The target was translation initiation factor IF-5A from Enterocytozoonidae, or possibly one domain of it: MKASLLDGKELQKGNKYAEVKDKQINFYKVLDFSVSKPGKHGSSKKLVKSTNLRNGRNNESIFGGGINVYAIDDFEFILKPIYMVNSDFTEFCTDLETEEYLYISTFDLVGQELIKYFRQKNISKSADDLLTDQDGNRLCLLMNECNLDENTGTFLWDIVYVPESDLEKKVQPGTLFDEFIAKGG

The starting antibody Fv, numbered sequentially along each chain, was: VH: QVHLQQSGAELLRPGTSVKMSCKASGYNFNLSAIGWTKQRPGHGLEWIGDIDLKKGKINYNEKFKGKATLTADKSSSTAYMQFSSLTSEDSAIYYCARVMDWDDDIIIILYWGQGTSVTVSS VL: DIILTQDELSNPVTSGESVSISCRSSKSLFHPVLGNALNWFLQRPGQSPQLLIYLASKRFSGVSDRFSGSGSGTDFTLEISRVKAEDVGVYYCQQSLDLTTTFGGGTKLEIK

A model of the two together, with the target as the first chain:
């Protein structure tokens, strides 16, 4: 993730930013803001209305100056191919040889959608049938790796079908991220 | 690299017991499972049972209940199988294997040891 | 227990040809989450078994794309294209559906 420190009073409509609170990283997109100046000698304050990109919920923050956020210039994504899924649809085997597993949080909006995706399967087919499409492409987790100073995390952003020949590639963030956000992410 | 090193060949008399070892390396032994198979010439492969070190659960094939005892030492990454009351039908090659216990119901056998030859003289 | 039946190959195979190995189950191996819980192993002469295919059709890491698995329910096939000398050995199917996993009787592959 490419990010830089920005005073929260400088946030503009459409900007994306991160905040770290209680060791939790959240990502926001600015929807709107208003500016007020209390009294003739008071500093201006900016009320920022945003969407939390992890859970889709509204957020409001007040910035009086001197409070920094992480302005996000670009997201970095990694593909994790799925080879097996558990019965709860919350644990995914991404490398059988090394027994690499990923646990997907239902706190994230995409995690909730992923569970719904697997539950739509009719009784005549297994959840495993969803791990490849009709063209043989592999279902992958599109993961964002985040390193904000001392705070790190890996977050599920989307699911995508990828040709097996492309599995070693990182997905370019601009294309998939913009499409994901447009869907109401 | 995943490696399962089994104990050496055994020559035994009927009515005695044997304890075989399987030392694991190259992966997290304590978060995985070890299974055991029997192979006699002309009889193919036969599952004996498995020990899940993450959950501390042991499953036996009913045919080997009371015959086989599966144990493990997490500190040495070593699994053991003991056979009691040996007969000539126990003469076989015994394999340990690293198994994936997925969703508590599914065993996928990933890697095999080199085998331990057991010969029971009549 | 689930019984797996493997047929014998009638003749040794010519190097470079393709061969199909069958496995039939006494019970459907379909799992509503995992699909078809059937696996394939090769045991070369004097060696321990090695995993080739898991969950009917998935190649294990490092396995040649000359090996492919297919089938569902009770009937399964392992296909080996462009057979090589290194493919000689006994092929076993194994079911993962039950807590007590079982193996087929094996199918010996020989090259003439």
């Amino acid at each position: 993730m490419k990010a830089s420190l920005l005073d929260g009073k400088e946030l503009q409509k459409g900007n994306k930013y991160a905040e770290v609170k209680d060791k939790q990283i959240n990502f926001y997109k600015v929807l709107d803001f208003s500016v007020s100046k209390p009294g003739k000698h008071g500093s201006s304050k900016k009320l920022v209305k945003s969407t939390n990109l992890r859970n889709g919920r509204n957020n409001e923050s007040i910035f009086g100056g001197g409070i920094n956020v992480y302005a996000i210039d670009d997201f970095e994504f990694i593909l994790k191919p799925i080879y097996m899924v558990n019965s709860d649809f919350t644990e995914f085997c991404t490398d059988l040889e090394t027994e690499e597993y990923l646990y997907i949080s239902t706190f994230d909006l995409v995690g909730q959608e992923l569970i719904k995706y697997f539950r739509q399967k009719n009784i005549s087919k297994s959840a495993d049938d969803l791990l490849t499409d009709q063209d043989g492409n592999r279902l992958c987790l599109l993961m964002n790796e985040c390193n904000l100073d001392e705070n790190t995390g890996t977050f599920l952003w989307d699911i995508v079908y990828v040709p097996e020949s492309d599995l070693e590639k990182k997905v370019q963030p601009g294309t998939l991220f913009d499409e994901f956000i447009a869907k109401g992410g | 690299q995943v490696h399962l090193q089994q104990s050496g060949a055994e020559l035994l008399r009927p009515g005695t017991s044997v304890k075989m070892s399987c030392k694991a390396s190259g992966y997290n032994f304590n978060l995985s499972a070890i299974g055991w198979t029997k192979q006699r010439p002309g009889h193919g492969l036969e599952w004996i049972g498995d020990i899940d070190l993450k959950k501390g659960k042991i499953n036996y094939n009913e045919k080997f209940k009371g015959k086989a005892t599966l144990t493990a030492d997490k500190s040495s990454s070593t699994a053991y199988m003991q056979f009691s009351s040996l007969t000539s039908e126990d003469s076989a090659i015994y394999y340990c294997a690293r198994v994936m216990d997925w969703d508590d119901d599914i065993i996928i056998i990933l890697y095999w040891g080199q085998g331990t030859s057991v010969t029971v003289s009549s | 227990d689930i019984i797996l039946t493997q047929d014998e190959l009638s003749n040794p195979v010519t190097s470079g040809e393709s061969v199909s190995i069958s496995c039939r189950s006494s019970k459907s191996l379909f799992h509503p989450v995992l699909g078809n819980a059937l696996n394939w192993f090769l045991q070369r002469p004097g060696q321990s078994p090695q995993l080739l295919i898991y969950l009917a059709s998935k190649r294990f890491s490092g396995v040649s794309d000359r090996f492919s698995g297919s089938g569902s329910g009770t009937d399964f096939t392992l296909e080996i294209s462009r057979v090589k000398a290194e493919d000689v050995g006994v092929y076993y199917c194994q079911q993962s559906l039950d807590l007590t996993t079982t193996f087929g009787g094996g199918t010996k592959l020989e090259i003439k």

All structures and binding effects described here were predicted by computation, and none was measured in a laboratory.

The first mutant combined H:D101->I, H:I106->V and L:L34->N (H: and L: mark the heavy and light chains; target residues have no prefix). Neither CDR-H3 residue had a steady target contact, while L:L34 in CDR-L1 rested against M84. Given these changes, the model expected improved binding, and the mutant became the parent sequence. H:V106 grazed M84, and L:N34 lightly touched M84, V85, S126 and D128, a partly polar environment that may suit an amide better than leucine.

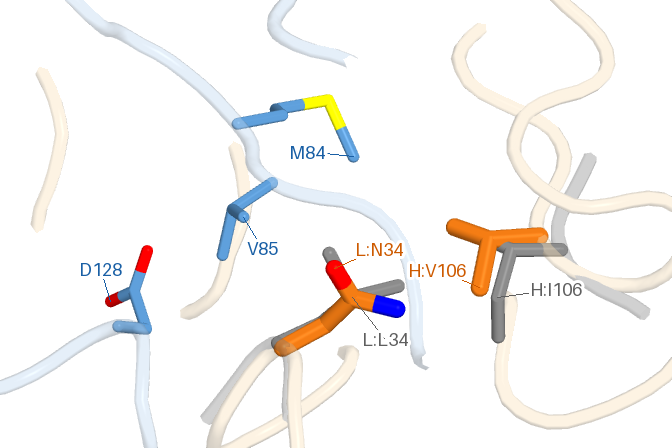
L:L34->N and H:I106->V near M84, V85 and D128, with old side chains in gray, new ones in orange and target residues in blue. Here and below, any dashes link polar atoms that lie close in one sampled model; the text goes by what most predictions agree on, which may be fewer bonds.

H:K54->R was next paired with H:W102->M. The CDR-H2 lysine had only brushed Y101, whereas the CDR-H3 tryptophan had covered M84, V85, N86, E91, F92, C93 and Y101 and hydrogen-bonded to the V85 backbone. The predicted affinity exceeded that of the parent sequence, and both changes were kept. Methionine retained M84, V85, N86 and E91, while H:R54 formed a salt bridge with E91, lay against Y101 and hydrogen-bonded to Y103. H:K55 also paired with E91, suggesting that better charge complementarity outweighed the lost packing.

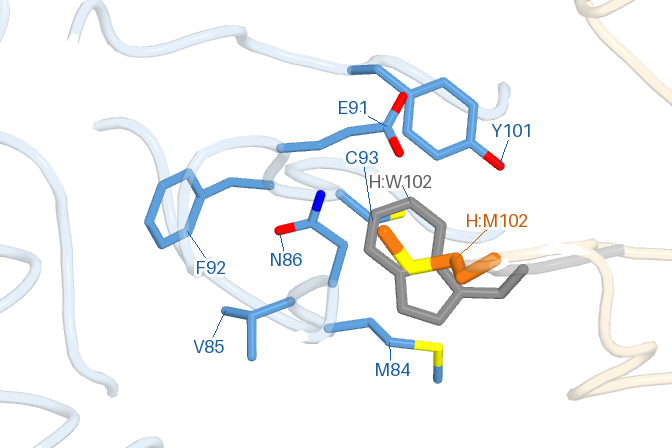
H:W102->M among M84, V85, N86, E91, F92, C93 and Y101.

The third mutant joined H:N30->T and H:G56->D, at positions without steady contacts, to the reversions H:M102->W and L:N34->L, which replaced the methionine over M84 to N86 and E91 and the lightly engaged asparagine. The predicted effect on binding was detrimental, and the mutant was discarded. Tryptophan and leucine recovered their original contacts, but H:K55 lost its salt bridge to E91, which may have mattered more than the broader coverage.

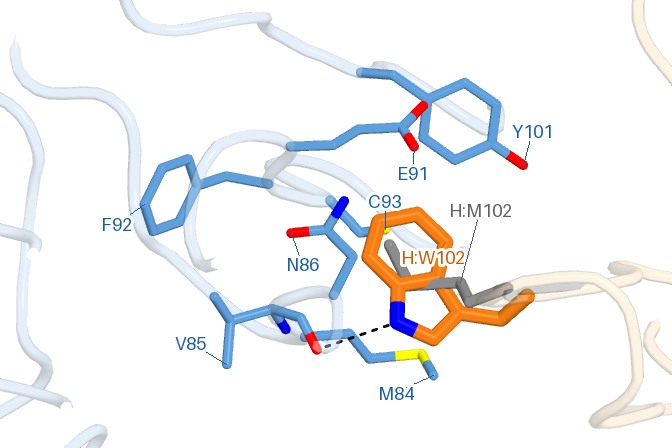
H:M102->W beside M84 to N86, E91 to C93, and Y101.

In the light chain, L:F30->Y, L:V33->I and L:Y54->F were made together. L:F30 had contacted K125 and S126, and the framework residue L:Y54 had met L96. L:V33 had packed against V85 and S87, with backbone hydrogen bonds to A127 and D128. Given these changes, the model expected greatly diminished binding, and the parent sequence stood. No reliable bound arrangement emerged, so contacts could not explain the cost of such conservative substitutions.

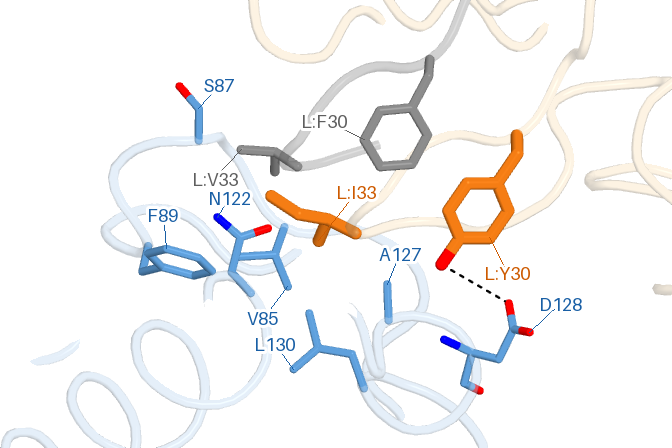
L:V33->I and L:F30->Y with nearby residues including V85, S87, A127 and D128.

H:L31->K and H:D52->N altered a CDR-H1 leucine that grazed Y101 and a CDR-H2 aspartate with no steady partner. The computed affinity exceeded that of the parent sequence, and both were carried forward. H:K31 only skimmed E99 and Y101, H:N52 remained unengaged, and L:S61 lost a hydrogen bond to E97. The contacts did not account for the gain, although added positive charge plausibly suited this acidic surface.

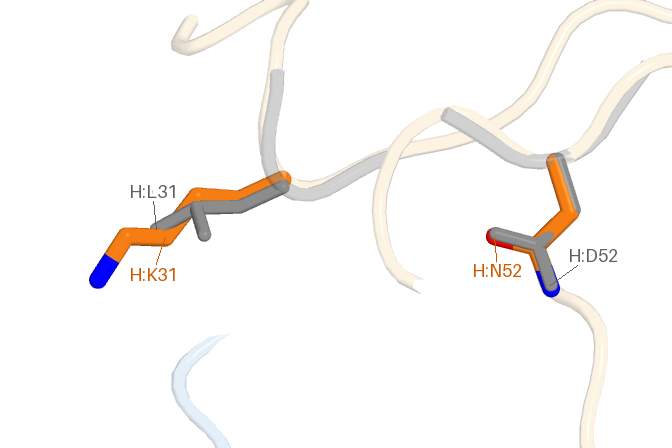
H:L31->K and H:D52->N, with no target residue close enough to be drawn.

H:M102->W was then combined with L:V33->T. The methionine had contacted M84, V85, N86 and E91, and the valine had linked V85 and S87 with the backbone of A127 and D128. The modelled effect was detrimental, and neither change was retained. Tryptophan again reached F92, C93 and Y101, but threonine made only glancing contact with V85 and A127. A polar side chain here may have loosened CDR-L1 and its backbone pairing.

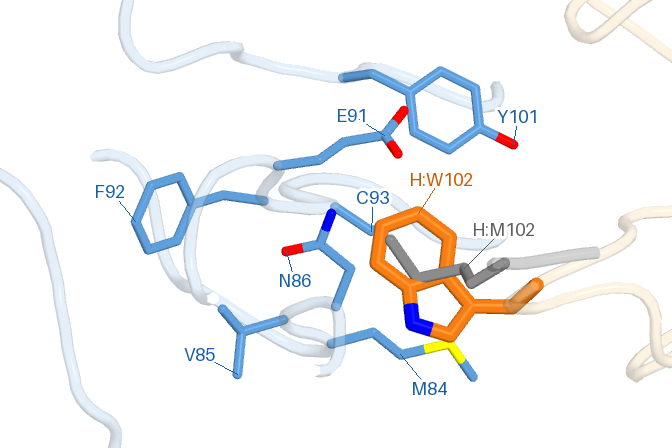
H:M102->W against M84, V85, N86, E91, F92, C93 and Y101.

The seventh mutant carried H:M102->F, H:I107->T, L:F30->P and L:V33->L. Besides the methionine and valine just described, these replaced an isoleucine on M84 and a phenylalanine on K125 and S126. The model expected essentially unaltered binding, so the parent sequence remained. H:F102 added C93 and Y101, H:T107 kept M84, and L:L33 moved its backbone pairing to L130. L:P30 had no steady contact, and L:K58 lost a salt bridge with D128, so gains and losses may have cancelled.

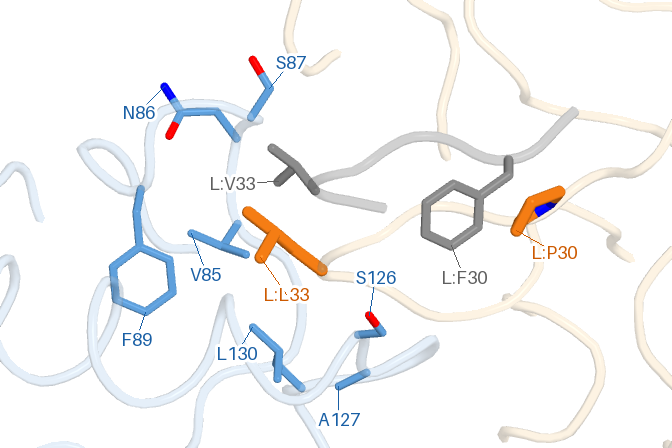
L:V33->L and L:F30->P near V85, S87, S126, A127 and L130.

H:M100->A was introduced with L:F30->V, L:A37->V and L:S96->A. The CDR-H3 methionine had packed against M84, C93, L96 and Y101, and L:F30 against K125 and S126; the other two lacked steady contacts. The predicted affinity surpassed that of the parent sequence, and all four were adopted. The binder shifted, placing H:A100 on E99, H:M102 on Y101, H:V106 on M84 and L:V30 on A127, while L:V37 and L:A96 stayed unengaged. Smaller side chains may have permitted a better overall fit, even though H:D103 left S87 and approached the like-charged E91.

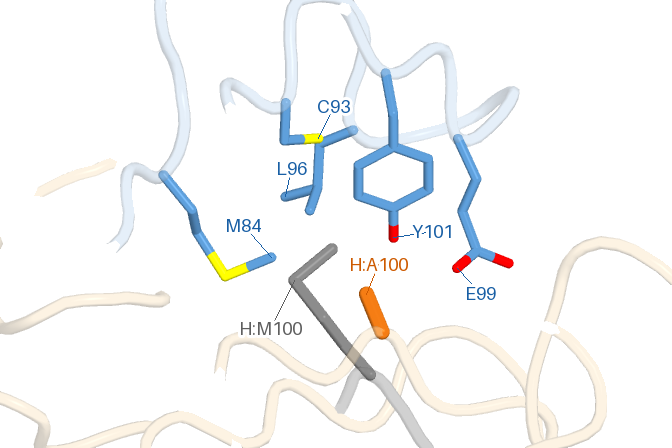
H:M100->A amid M84, C93, L96, E99 and Y101.

The next changes, H:K55->Y, H:A100->I and L:K58->R, replaced a lysine paired with E91, the alanine on E99 and a CDR-L2 lysine now paired with D129. Their predicted effect was strongly detrimental, and they were dropped. H:Y55 offered E91 only a hydrogen bond, H:I100 contacted L96, and L:R58 lay near the positively charged R138. Exchanging two salt bridges for a likely repulsion probably contributed.

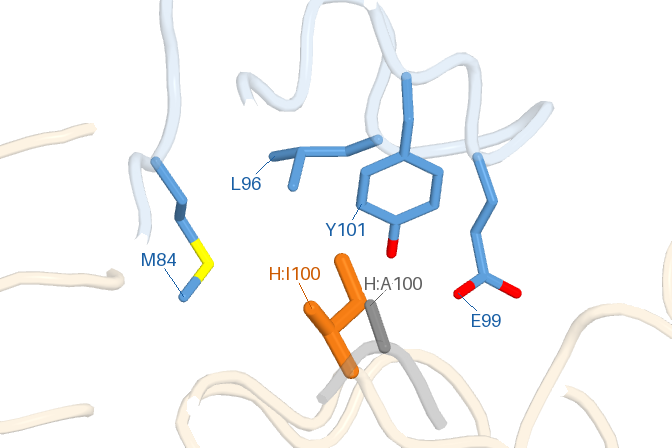
H:A100->I beside M84, L96, E99 and Y101.

H:D103->E and L:L55->I altered an aspartate lying against N86, close to E91, and a CDR-L2 leucine that brushed Y83. Given this pair, the model expected diminished binding, and the parent sequence was kept. Glutamate hydrogen-bonded to the side chain and backbone of S87, while L:I55 had no steady contact. The bonds from H:Y111 to E97 and from L:K58 to D129 disappeared, perhaps outweighing the local gain.

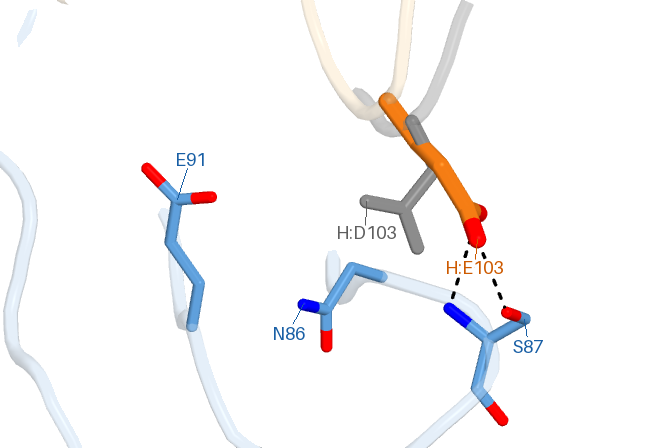
H:D103->E next to N86, S87 and E91.

Another mutant comprised H:D104->G, H:L110->I, L:N34->L and L:K58->R. H:D104 had no steady partner, H:L110 had contacted L96 and E99, L:N34 had touched L131 and hydrogen-bonded to the V85 backbone, and L:K58 had paired with D129. The computed affinity trailed far behind that of the parent sequence, which was retained. H:G104 stayed unengaged, H:I110 kept only E99, L:L34 rested on M84, and L:R58 lay against L131 near R138. Leucine cannot reproduce the amide's hydrogen bond, a loss that probably compounded that of the salt bridge.

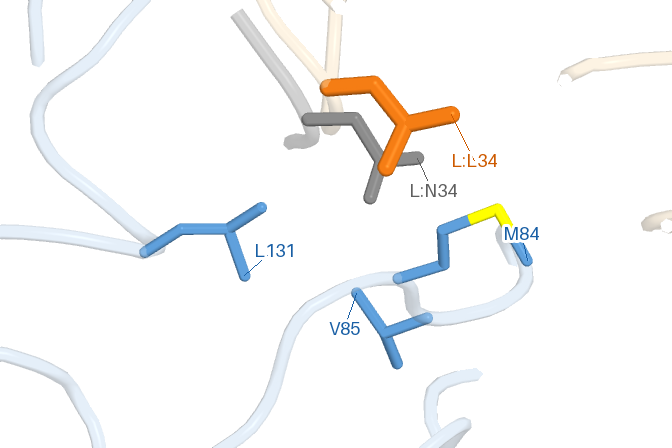
L:N34->L with M84, V85 and L131.

H:L110->Y, H:Y111->S and L:Y54->L all faced one target segment: H:L110 had met L96 and E99, H:Y111 had packed against and hydrogen-bonded to E97, and L:Y54 had contacted L96. The modelled effect was severely detrimental, and none was kept. Although H:Y110 added a hydrogen bond to the L96 backbone, H:S111 lost E97 and L:L54 scarcely reached L96. The shorter replacements apparently could not span the distances that the two tyrosines had.

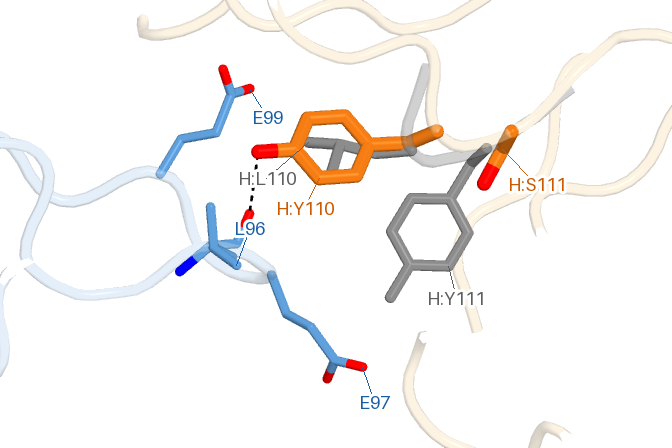
H:L110->Y and H:Y111->S along L96, E97 and E99.

H:I108->L, at a CDR-H3 position touching M84 and L96, was tested with L:K58->R, at the partner of D129. The model expected weaker binding, and the parent sequence stood. Both new residues preserved those contacts, but arginine again approached R138, and H:A100 lost E99. Either charge repulsion or altered side-chain branching could have been responsible.

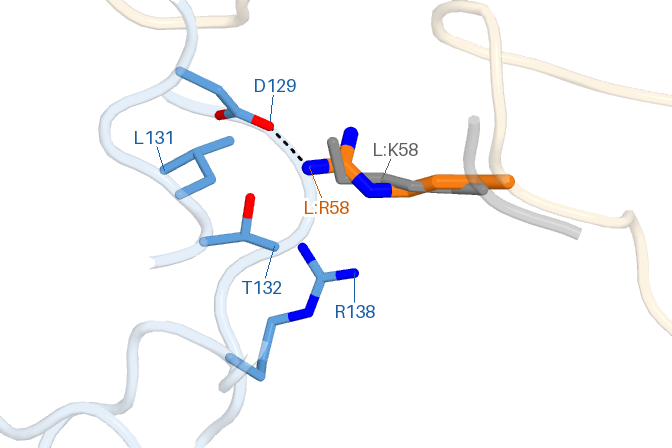
L:K58->R among D129, L131, T132 and R138.

H:A100->E, H:I108->K and H:Y111->L replaced the alanine on E99, the isoleucine on M84 and L96, and the tyrosine bonded to E97. The predicted affinity fell far below that of the parent sequence, and the mutant was set aside. It could not be placed on the target with confidence. Plausible liabilities were an acid beside E99, a charge on a hydrophobic patch and the missing tyrosine hydroxyl.

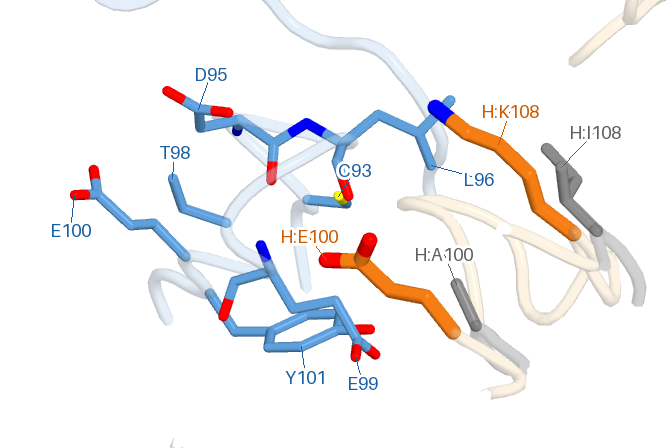
H:A100->E and H:I108->K, laid onto the parent's pose near C93, D95, L96, E99 and Y101.

H:V99->A, H:A100->L, H:I108->L and L:K58->R were also combined. The valine had grazed E99, the alanine had rested on it, the isoleucine had touched M84 and L96, and the lysine had paired with D129. The computed effect was markedly detrimental, leaving the parent sequence in place. H:A99 and H:L108 kept similar contacts, but H:L100 only skimmed its neighbors, and L:R58 traded D129 for a hydrogen bond to T132 near R138. Bulk at H:100 may have disturbed the fit, adding to the electrostatic cost.

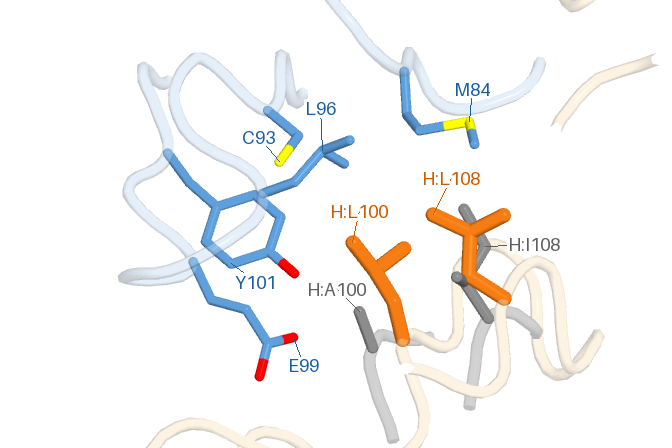
H:A100->L and H:I108->L facing M84, C93, L96, E99 and Y101.

H:D103->Y and L:S61->G replaced the aspartate near N86 and E91 and a CDR-L2 serine that was again hydrogen-bonded to E97. Given these changes, the model expected much weaker binding, and both were rejected. No dependable complex was obtained, so crowding by tyrosine and loss of the serine's bond remained conjectures.

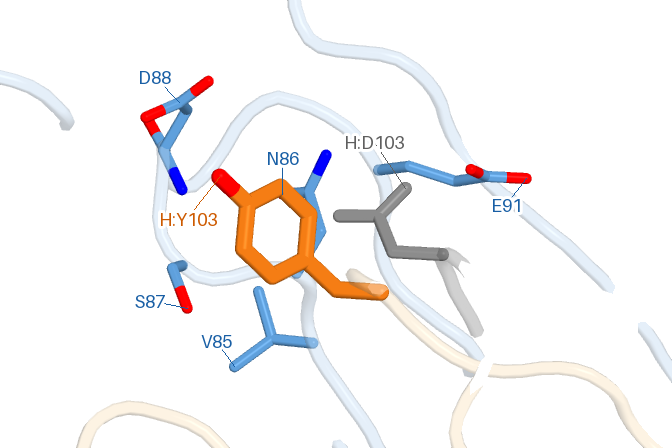
H:D103->Y, laid onto the parent's pose near V85, N86, S87, D88 and E91.

The best design was therefore the eighth mutant, predicted to bind far better than the starting Fv and with a confidently modelled interface. It carried H:L31->K, H:D52->N, H:K54->R, H:M100->A, H:D101->I, H:W102->M, H:I106->V, L:F30->V, L:L34->N, L:A37->V and L:S96->A.

Its sequence was: VH: QVHLQQSGAELLRPGTSVKMSCKASGYNFNKSAIGWTKQRPGHGLEWIGDINLRKGKINYNEKFKGKATLTADKSSSTAYMQFSSLTSEDSAIYYCARVAIMDDDVIIILYWGQGTSVTVSS VL: DIILTQDELSNPVTSGESVSISCRSSKSLVHPVNGNVLNWFLQRPGQSPQLLIYLASKRFSGVSDRFSGSGSGTDFTLEISRVKAEDVGVYYCQQALDLTTTFGGGTKLEIK

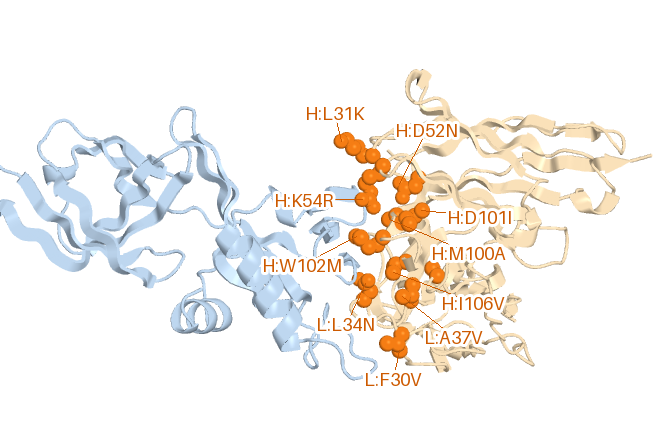
The final complex, with the target in pale blue, the binder in pale orange and side chains that differ from the start as orange spheres.

Overall, the predictions favored a hydrophobic center bordered by partners for the target's acidic residues, although no change was tested alone. At the center, H:M102, H:V106, H:I108 and H:L110 supplied aliphatic packing around M84 and L96, beside a small H:A100 and the aromatic L:Y54 and L:F60. At the border, the basic H:R54 and H:K55 met E91, H:R98 met E99, and L:K58 met D129, while H:S32 hydrogen-bonded to E99, and H:Y111 and L:S61 to E97. In CDR-L1, the preferred residues were valine at L:33, against V85, F89 and L130, and asparagine at L:34, bonded to the V85 backbone.

The predictions disfavored mutants that put arginine at L:58 near R138, enlarged H:A100, placed charges in the hydrophobic center, restored H:W102 or L:L34, or replaced H:Y111 or L:Y54. Extra contact at one position appeared to be worth less than preserving the surrounding salt bridges and hydrogen bonds.